Substitutions in a minibinder for a PTS system EIIA component

The target is N-acetylgalactosamine-specific PTS system EIIA component 2, from Enterobacterales.

Target sequence: MLSIILTGHGGFASGMEKAMKQILGEQSQFIAIDFPETSSTALLTSQLEEAIAQLDCEDGIVFLTDLLGGTPFRVASTLAMQNRAVK

Starting minibinder, the first parent sequence: GKKKNKVYVVALTPKLKKLTKEEREALFLFVIDFASSEEDEIPKSSDEVKEILEKVLKEKGYSPEIISKVLSSFSNIEIEFLDDNEMIIFRILN

The two are predicted to dock like this:
Amino acid sequence: MLSIILTGHGGFASGMEKAMKQILGEQSQFIAIDFPETSSTALLTSQLEEAIAQLDCEDGIVFLTDLLGGTPFRVASTLAMQNRAVK
Amino acid sequence: GKKKNKVYVVALTPKLKKLTKEEREALFLFVIDFASSEEDEIPKSSDEVKEILEKVLKEKGYSPEIISKVLSSFSNIEIEFLDDNEMIIFRILN
Repeated sequence: MLSIILTGHGGFASGMEKAMKQILGEQSQFIAIDFPETSSTALLTSQLEEAIAQLDCEDGIVFLTDLLGGTPFRVASTLAMQNRAVK
Repeated sequence: GKKKNKVYVVALTPKLKKLTKEEREALFLFVIDFASSEEDEIPKSSDEVKEILEKVLKEKGYSPEIISKVLSSFSNIEIEFLDDNEMIIFRILN
């Protein structure tokens, strides 16, 4: 099963996570990381790197983002390209 | 195919409005189904994505009326494959 990482502007990820847990229950391969106005590209990158390390990502990763081309999307895409190189 | 290095990005449209509870649930069920799928089960068209959405909503026990409403909200689905990285972008519009 792919690991699932939710990220998006403001409270998008945490709001979607609450809905998911209410509907489906607890999921083991899942992390939500918000991108509020107080955050930055560097902070988000660090938080997503920690999430990738915390999850068992051997099968791969699905990023769910709120906007195509926004900062969460661009950071997720960059990390996807960096983490793709597994022997 | 590529082994354990597949990475997928699912992104919502810049026209994103507030999603209803049912629409958010449908997206989660789709993402979980997608994450559990074999490589040859990956949807390649808007119609295939809608078939998966319908399947997962039926399995959750939603009525046909609610399923129809959710599917009409996701009327425009764009799929982009990035050959070099095996990255798939689903752009889901309403």

Nothing here is measured in a lab: every structure and outcome is a computer prediction.

Problem, round 1: Would the N5L/Y8E variant bind the target less well than the parent sequence?

Solution: Yes, it is predicted to bind less well. In the parent, loop residue N5 has no steady target contact, while Y8, in the first strand, rests against target L2 and V62 and forms backbone hydrogen bonds with target I61 and F63. The variant cannot be placed reliably. A short, charged glutamate may suit that hydrophobic patch poorly, though N5L could contribute.

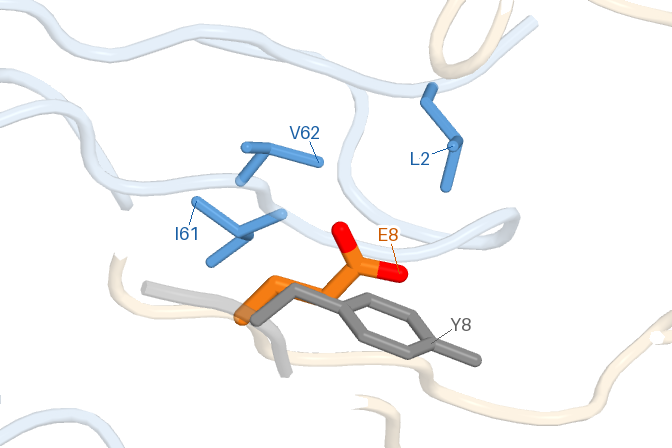
Y8E near target L2, I61 and V62, with the old side chain gray, the new one orange and target residues blue. Each close-up shows one of several predicted models, with close polar atoms joined by dashes; the text follows the consensus of the predictions, so the two can differ.

Problem, round 2: Should A35R/K60R be avoided?

Solution: Not necessarily; the pair is predicted to be neutral, and the parent stays. In the binder's first helix, R35 keeps alanine's backbone bond to target L2 and its contact with I4, adding hydrogen bonds to the backbone of target L2, S28 and Q29. In the second helix, R60 loses lysine's hydrogen bond to target I23. Gain and loss may cancel.

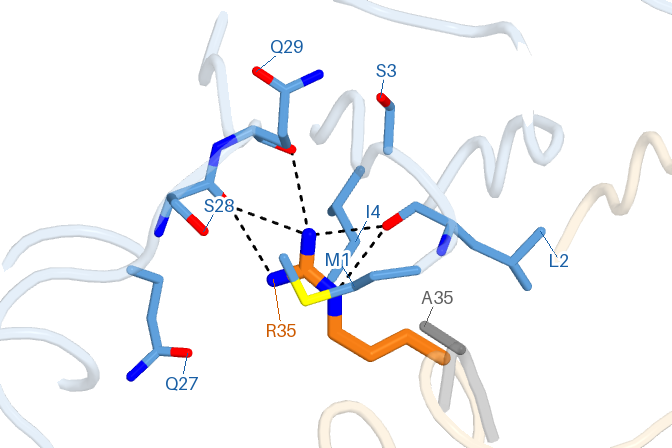
A35R with target M1, L2, I4, S28 and Q29.

Problem, round 3: If the binder carried A11P/E78K, would its binding get stronger?

Solution: No, it is expected to weaken instead, and the binding position becomes uncertain. Binder A11 sits against target L68 and F73, whereas binder E78, in the second strand, has no lasting contact. Proline is the likelier cause, since its ring restricts the backbone and could distort the strand that pairs with the target.

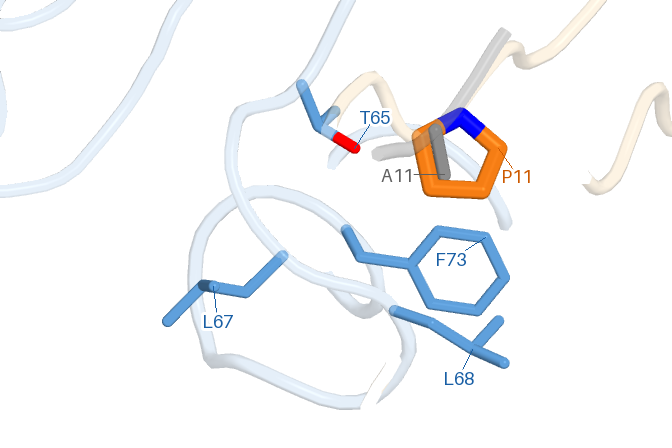
A11P with target T65, L67, L68 and F73.

Problem, round 4: How should K6E/Y8R be ranked against the parent sequence?

Solution: Level with it in predicted binding, so neither substitution is kept. Both strand positions retain their backbone bonds, and R8 lies against target L2 and V62 as tyrosine does. Backbone pairing can survive a change of charge, and arginine's long hydrocarbon stem probably stands in for the ring.

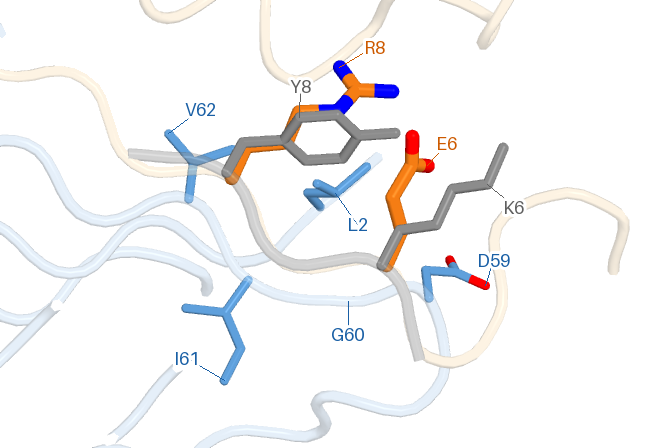
K6E and Y8R with target L2, D59, I61 and V62.

Problem, round 5: Does the V7W/K60M variant lose affinity for the target?

Solution: Yes, predicted affinity is lost, and no dependable complex emerges. The parent's V7 fits among target I61, F63 and A80, where tryptophan may be too bulky. Methionine also cannot donate the hydrogen bond that binder K60 gives the backbone of target I23. Either could be responsible.

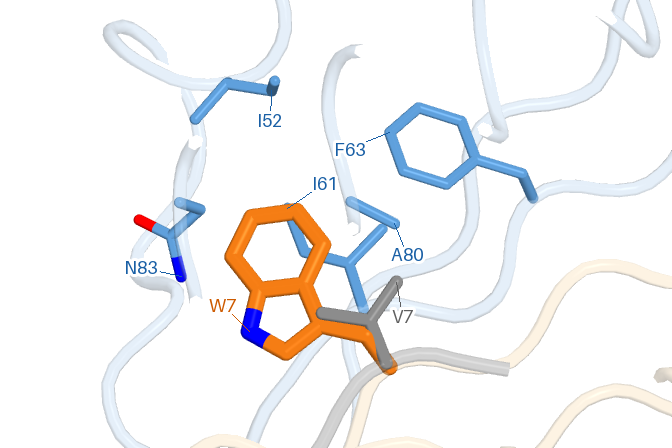
V7W with target I61, F63 and A80.

Problem, round 6: Is K21I/S36M a better binder, a worse binder, or equivalent?

Solution: A worse binder, by prediction, with no settled position on the target. Both residues lie in the binder's first helix, where K21 only grazes target Q22 and S36 only grazes target M1. Such light contacts do not explain the loss.

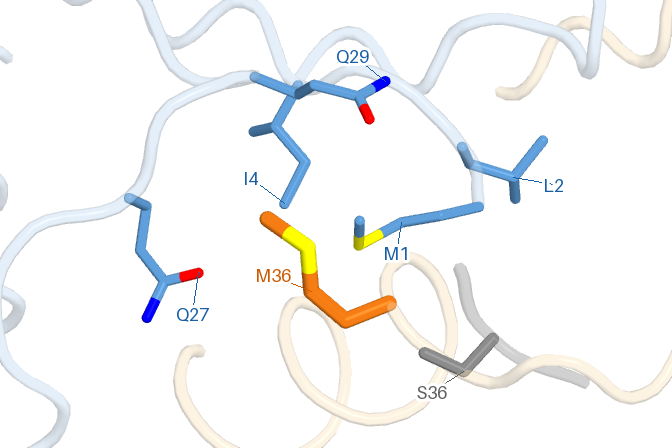
S36M with target M1, L2, Q27 and Q29.

Problem, round 7: Would I32P/A35S bind less well than the parent sequence?

Solution: Yes, computed binding is weaker, and the variant's placement is unreliable. The parent's I32 meets target L24, and its A35 meets target L2 and I4. Proline lacks the amide hydrogen a helix needs and may disrupt this stretch, while serine brings a polar group to a hydrophobic spot.

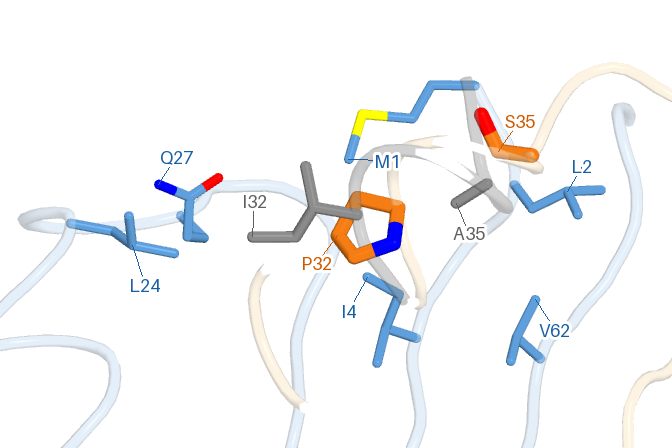
I32P and A35S laid onto the parent's pose, with target L2, I4 and L24.

Problem, round 8: Should K6R/I32Y be avoided?

Solution: No, it greatly boosts predicted binding and becomes the parent sequence. Where binder I32 reaches only target L24, Y32 also reaches M1 and F30. Binder R6 keeps the backbone bond to target I61. Elsewhere, binder N5 gains a backbone bond to target D59, and binder L12 switches one from target T65 to D66. The broader ring plausibly fills the hydrophobic surface better, although neither substitution is tested alone.

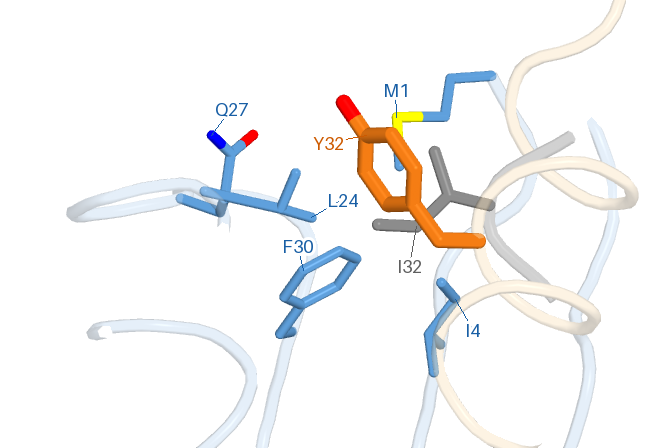
I32Y with target M1, L24 and F30.

Problem, round 9: If the binder carried K4I/V10A, would its binding get stronger?

Solution: No, modelled binding stays about the same, and the parent is retained. Binder K4 hardly reaches target D59, whereas isoleucine there contacts target C57, G60 and I61 and forms backbone bonds with N83 and A85. Losses such as binder N5's bond to target D59 may offset this. Binder A10 preserves valine's backbone bonds to target F63 and T65 and its contact with L64.

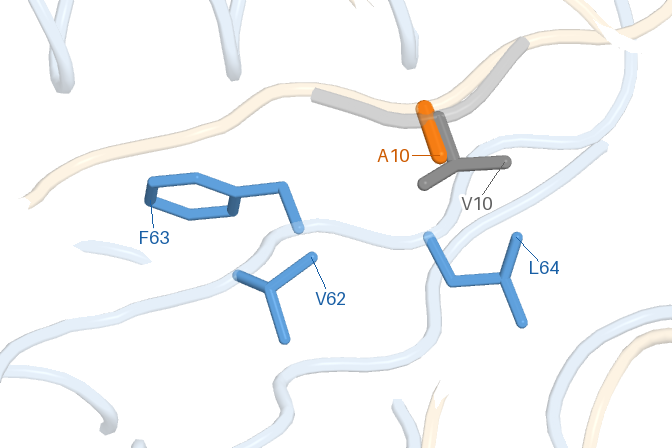
V10A with target V62, F63 and L64.

Problem, round 10: How should F28A/F34L be ranked against the parent sequence?

Solution: Above it in predicted binding, and both substitutions carry forward. In the binder's first helix, A28 keeps contact with target M20 but gives up L24 and F30, while position 34 shifts from target L2 to V62. Binder A35 gains target M1, and binder K60 regains its hydrogen bond to target I23. Smaller side chains may let the helix settle more comfortably, though their separate contributions are unknown.

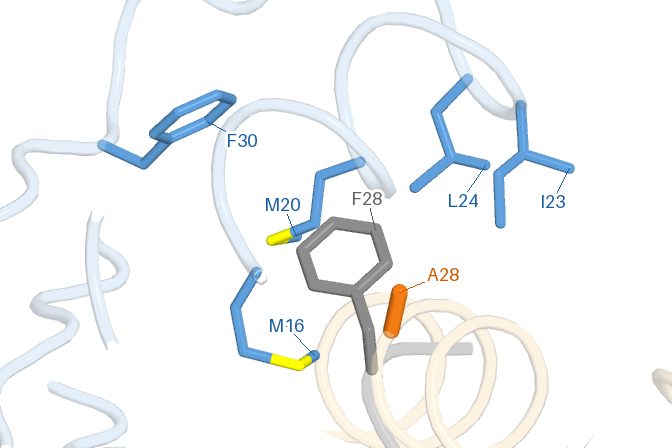
F28A with target M20, I23, L24 and F30.

Problem, round 11: Does the Y8V/A11K variant lose affinity?

Solution: Yes, predicted affinity falls sharply, leaving no trustworthy arrangement of the complex. Valine offers less surface than tyrosine to target L2 and V62, and lysine would bring length and charge to where alanine meets target L68 and F73. Either might unsettle the paired strands.

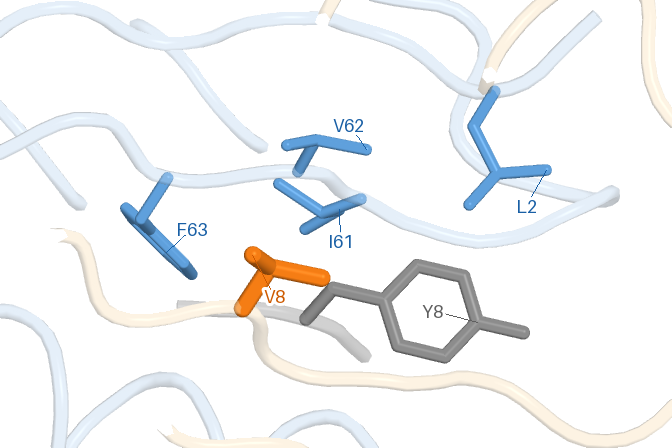
Y8V laid onto the parent's pose, with target L2, I61, V62 and F63.

Problem, round 12: Is L12I/E86Y a better binder, a worse binder, or equivalent?

Solution: Equivalent in the prediction, so the parent stands. Like leucine, binder I12 touches target F12 and D66 and forms backbone bonds with D66 and L68. In the binder's third strand, Y86 trades glutamate's salt bridge with target R84 for packing against the same residue, suggesting that this charge pair is dispensable.

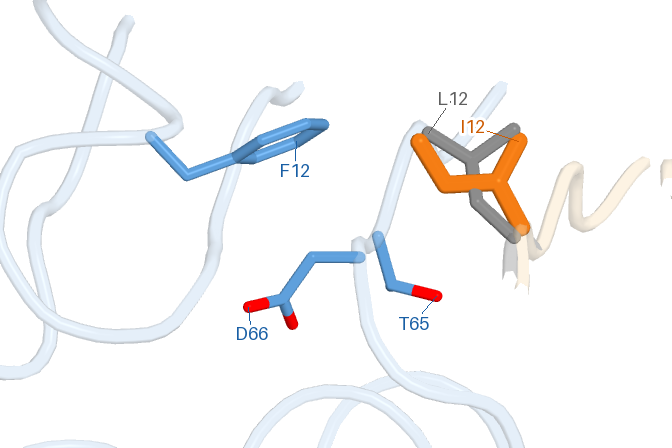
L12I with target F12, T65 and D66.

Problem, round 13: Would R6K/A35I bind less well than the parent sequence?

Solution: Yes, it is predicted to bind far less well. Binder K6 keeps the backbone bond to target I61 but loses arginine's contact with L2. Binder I35 reaches target V62 but loses M1 and the backbone bond to L2, and binder Y32 also leaves target M1. Branching near the backbone may hold the helix away, which the flexible arginine of round 2 could avoid. R6K may share the blame.

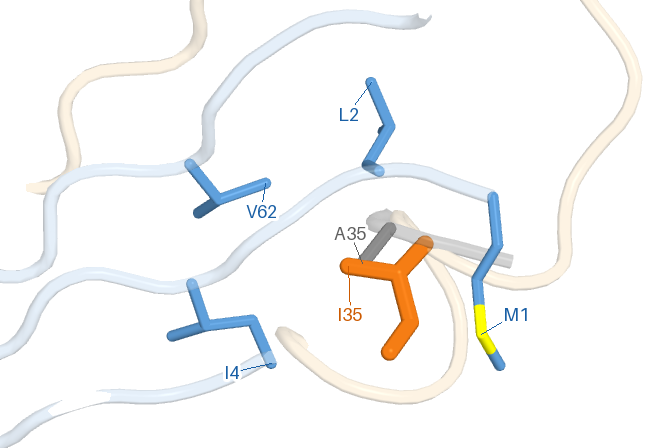
A35I with target M1, L2, I4 and V62.

Problem, round 14: Should L27W/L34W be avoided?

Solution: Yes, predicted binding drops steeply. Binder position 27 only brushes target M16 with either side chain, and W34 loses most of leucine's contact with target V62. Despite some new contacts elsewhere, binder L12 loses its backbone bond to target L68, and binder K60 its bond to target I23. The large rings probably shift how the first helix sits.

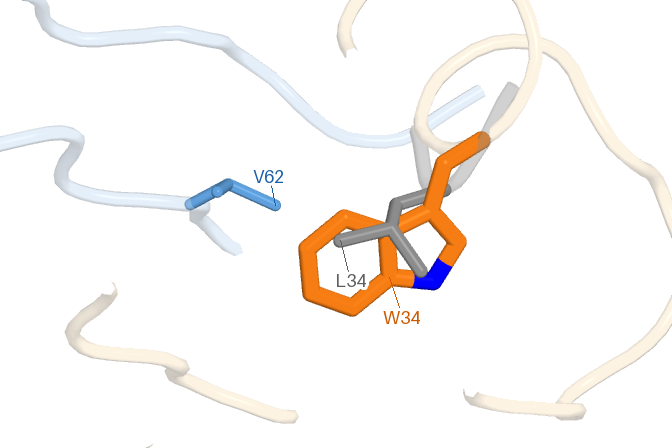
L34W with target V62.

Problem, round 15: If the binder carried Y8K/A35L, would its binding get stronger?

Solution: No, it is expected to weaken greatly, and its position on the target is unresolved. Lysine removes the ring lying against target L2 and V62, while leucine adds branched bulk where alanine nestles against target M1, L2 and I4. Arginine's acceptance at binder position 8 and the loss with R6K/A35I point tentatively to leucine.

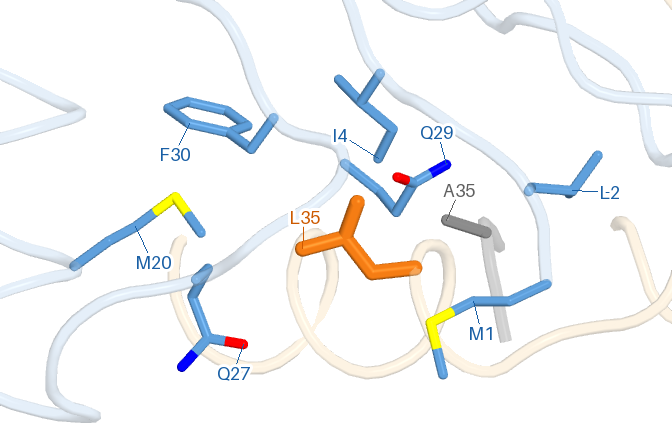
A35L with target M1, L2, I4 and F30.

Problem, round 16: How should L29Q/E86Y be ranked against the parent sequence?

Solution: Far below it in predicted binding, with no reliable bound structure. In the parent, helix residue L29 contacts target I23, and E86 forms a salt bridge with target R84. Since E86Y is tolerated alongside L12I in round 12, L29Q is the likelier cause, perhaps because a polar amide covers that hydrophobic target residue poorly.

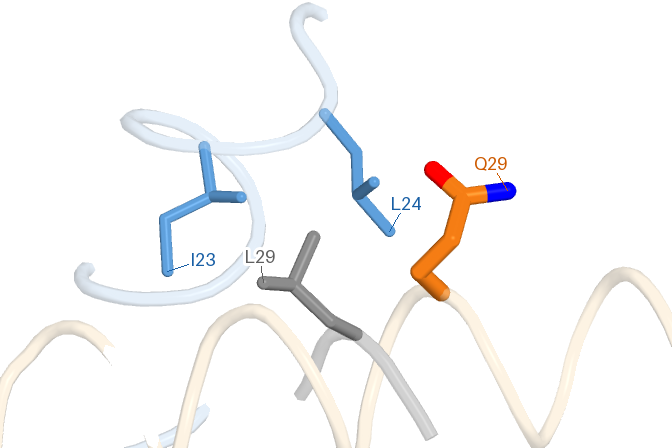
L29Q with target I23 and L24.

Problem, round 17: Does the N5R/E86S variant lose affinity?

Solution: No, it gains predicted affinity and becomes the parent sequence. Binder N5 has only a hydrogen bond to the backbone of target N83. R5 bonds to target C57, N83 and R84 and lies along C57, R84 and V86, while binder K3 gains a backbone bond to target V86. Binder S86 gives up the salt bridge with target R84. Arginine's reach across the target's loops plausibly outweighs that loss, though serine may also help.

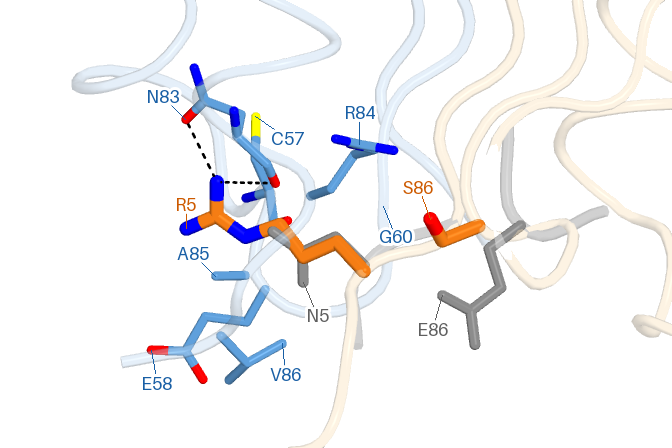
N5R and E86S with target C57, N83, R84 and V86.

Problem, round 18: Is Y8W/A11F a better binder, a worse binder, or equivalent?

Solution: A worse binder, as modelled. Binder W8 loses the backbone bonds to target I61 and F63 and the close fit against L2 and V62. Binder F11 leaves target L68 and F73 and merely skims T65. The added bulk seems to pry the strands apart.

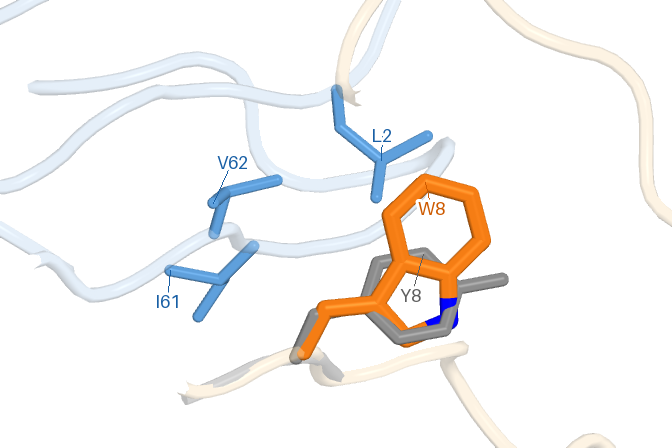
Y8W with target L2, I61 and V62.

The best design overall comes from round 17. It carries N5R/K6R/F28A/I32Y/F34L/E86S and is predicted to bind far better than the start, with a confidently modelled interface.

Final sequence: GKKKRRVYVVALTPKLKKLTKEEREALALFVYDLASSEEDEIPKSSDEVKEILEKVLKEKGYSPEIISKVLSSFSNIEIEFLDDNSMIIFRILN

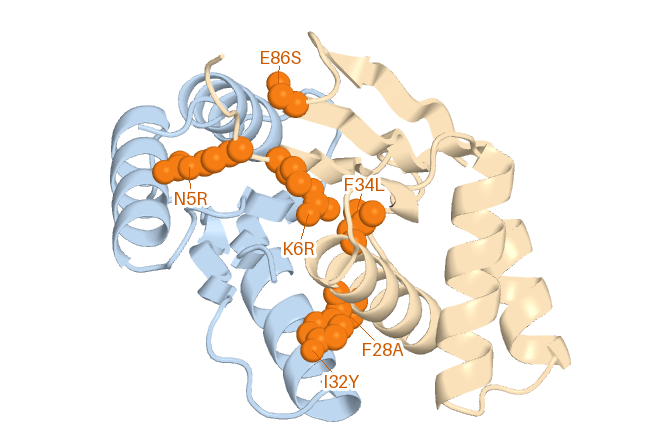
The final complex, with the target pale blue, the binder pale orange and side chains that differ from the start as orange spheres.

The predictions favor a binder whose first strand, positions 6 to 12, pairs backbone to backbone with the target from I61 to L68. They favor compact hydrophobic residues at binder 7, 9 and 11, tyrosine at 8 with arginine tolerated, and leucine or isoleucine at 12. Arginine suits binder 5, where it reaches the target's loops, and binder 6, beside target L2. The salt bridge from binder 86 appears unnecessary.

In the binder's first helix, which covers target M1, L2, I4, M20, I23, L24 and V62, the predictions favor tyrosine at 32, leucine at 29 and 34, and alanine at 28 and 35. Because substitutions come in pairs, individual preferences remain inferences. The choices that appear best avoided are proline in the contacting strand or helix, large rings at binder 7, 11 or 34, glutamate or tryptophan at 8, charge at 11, a polar residue at 29, and branched side chains at 35.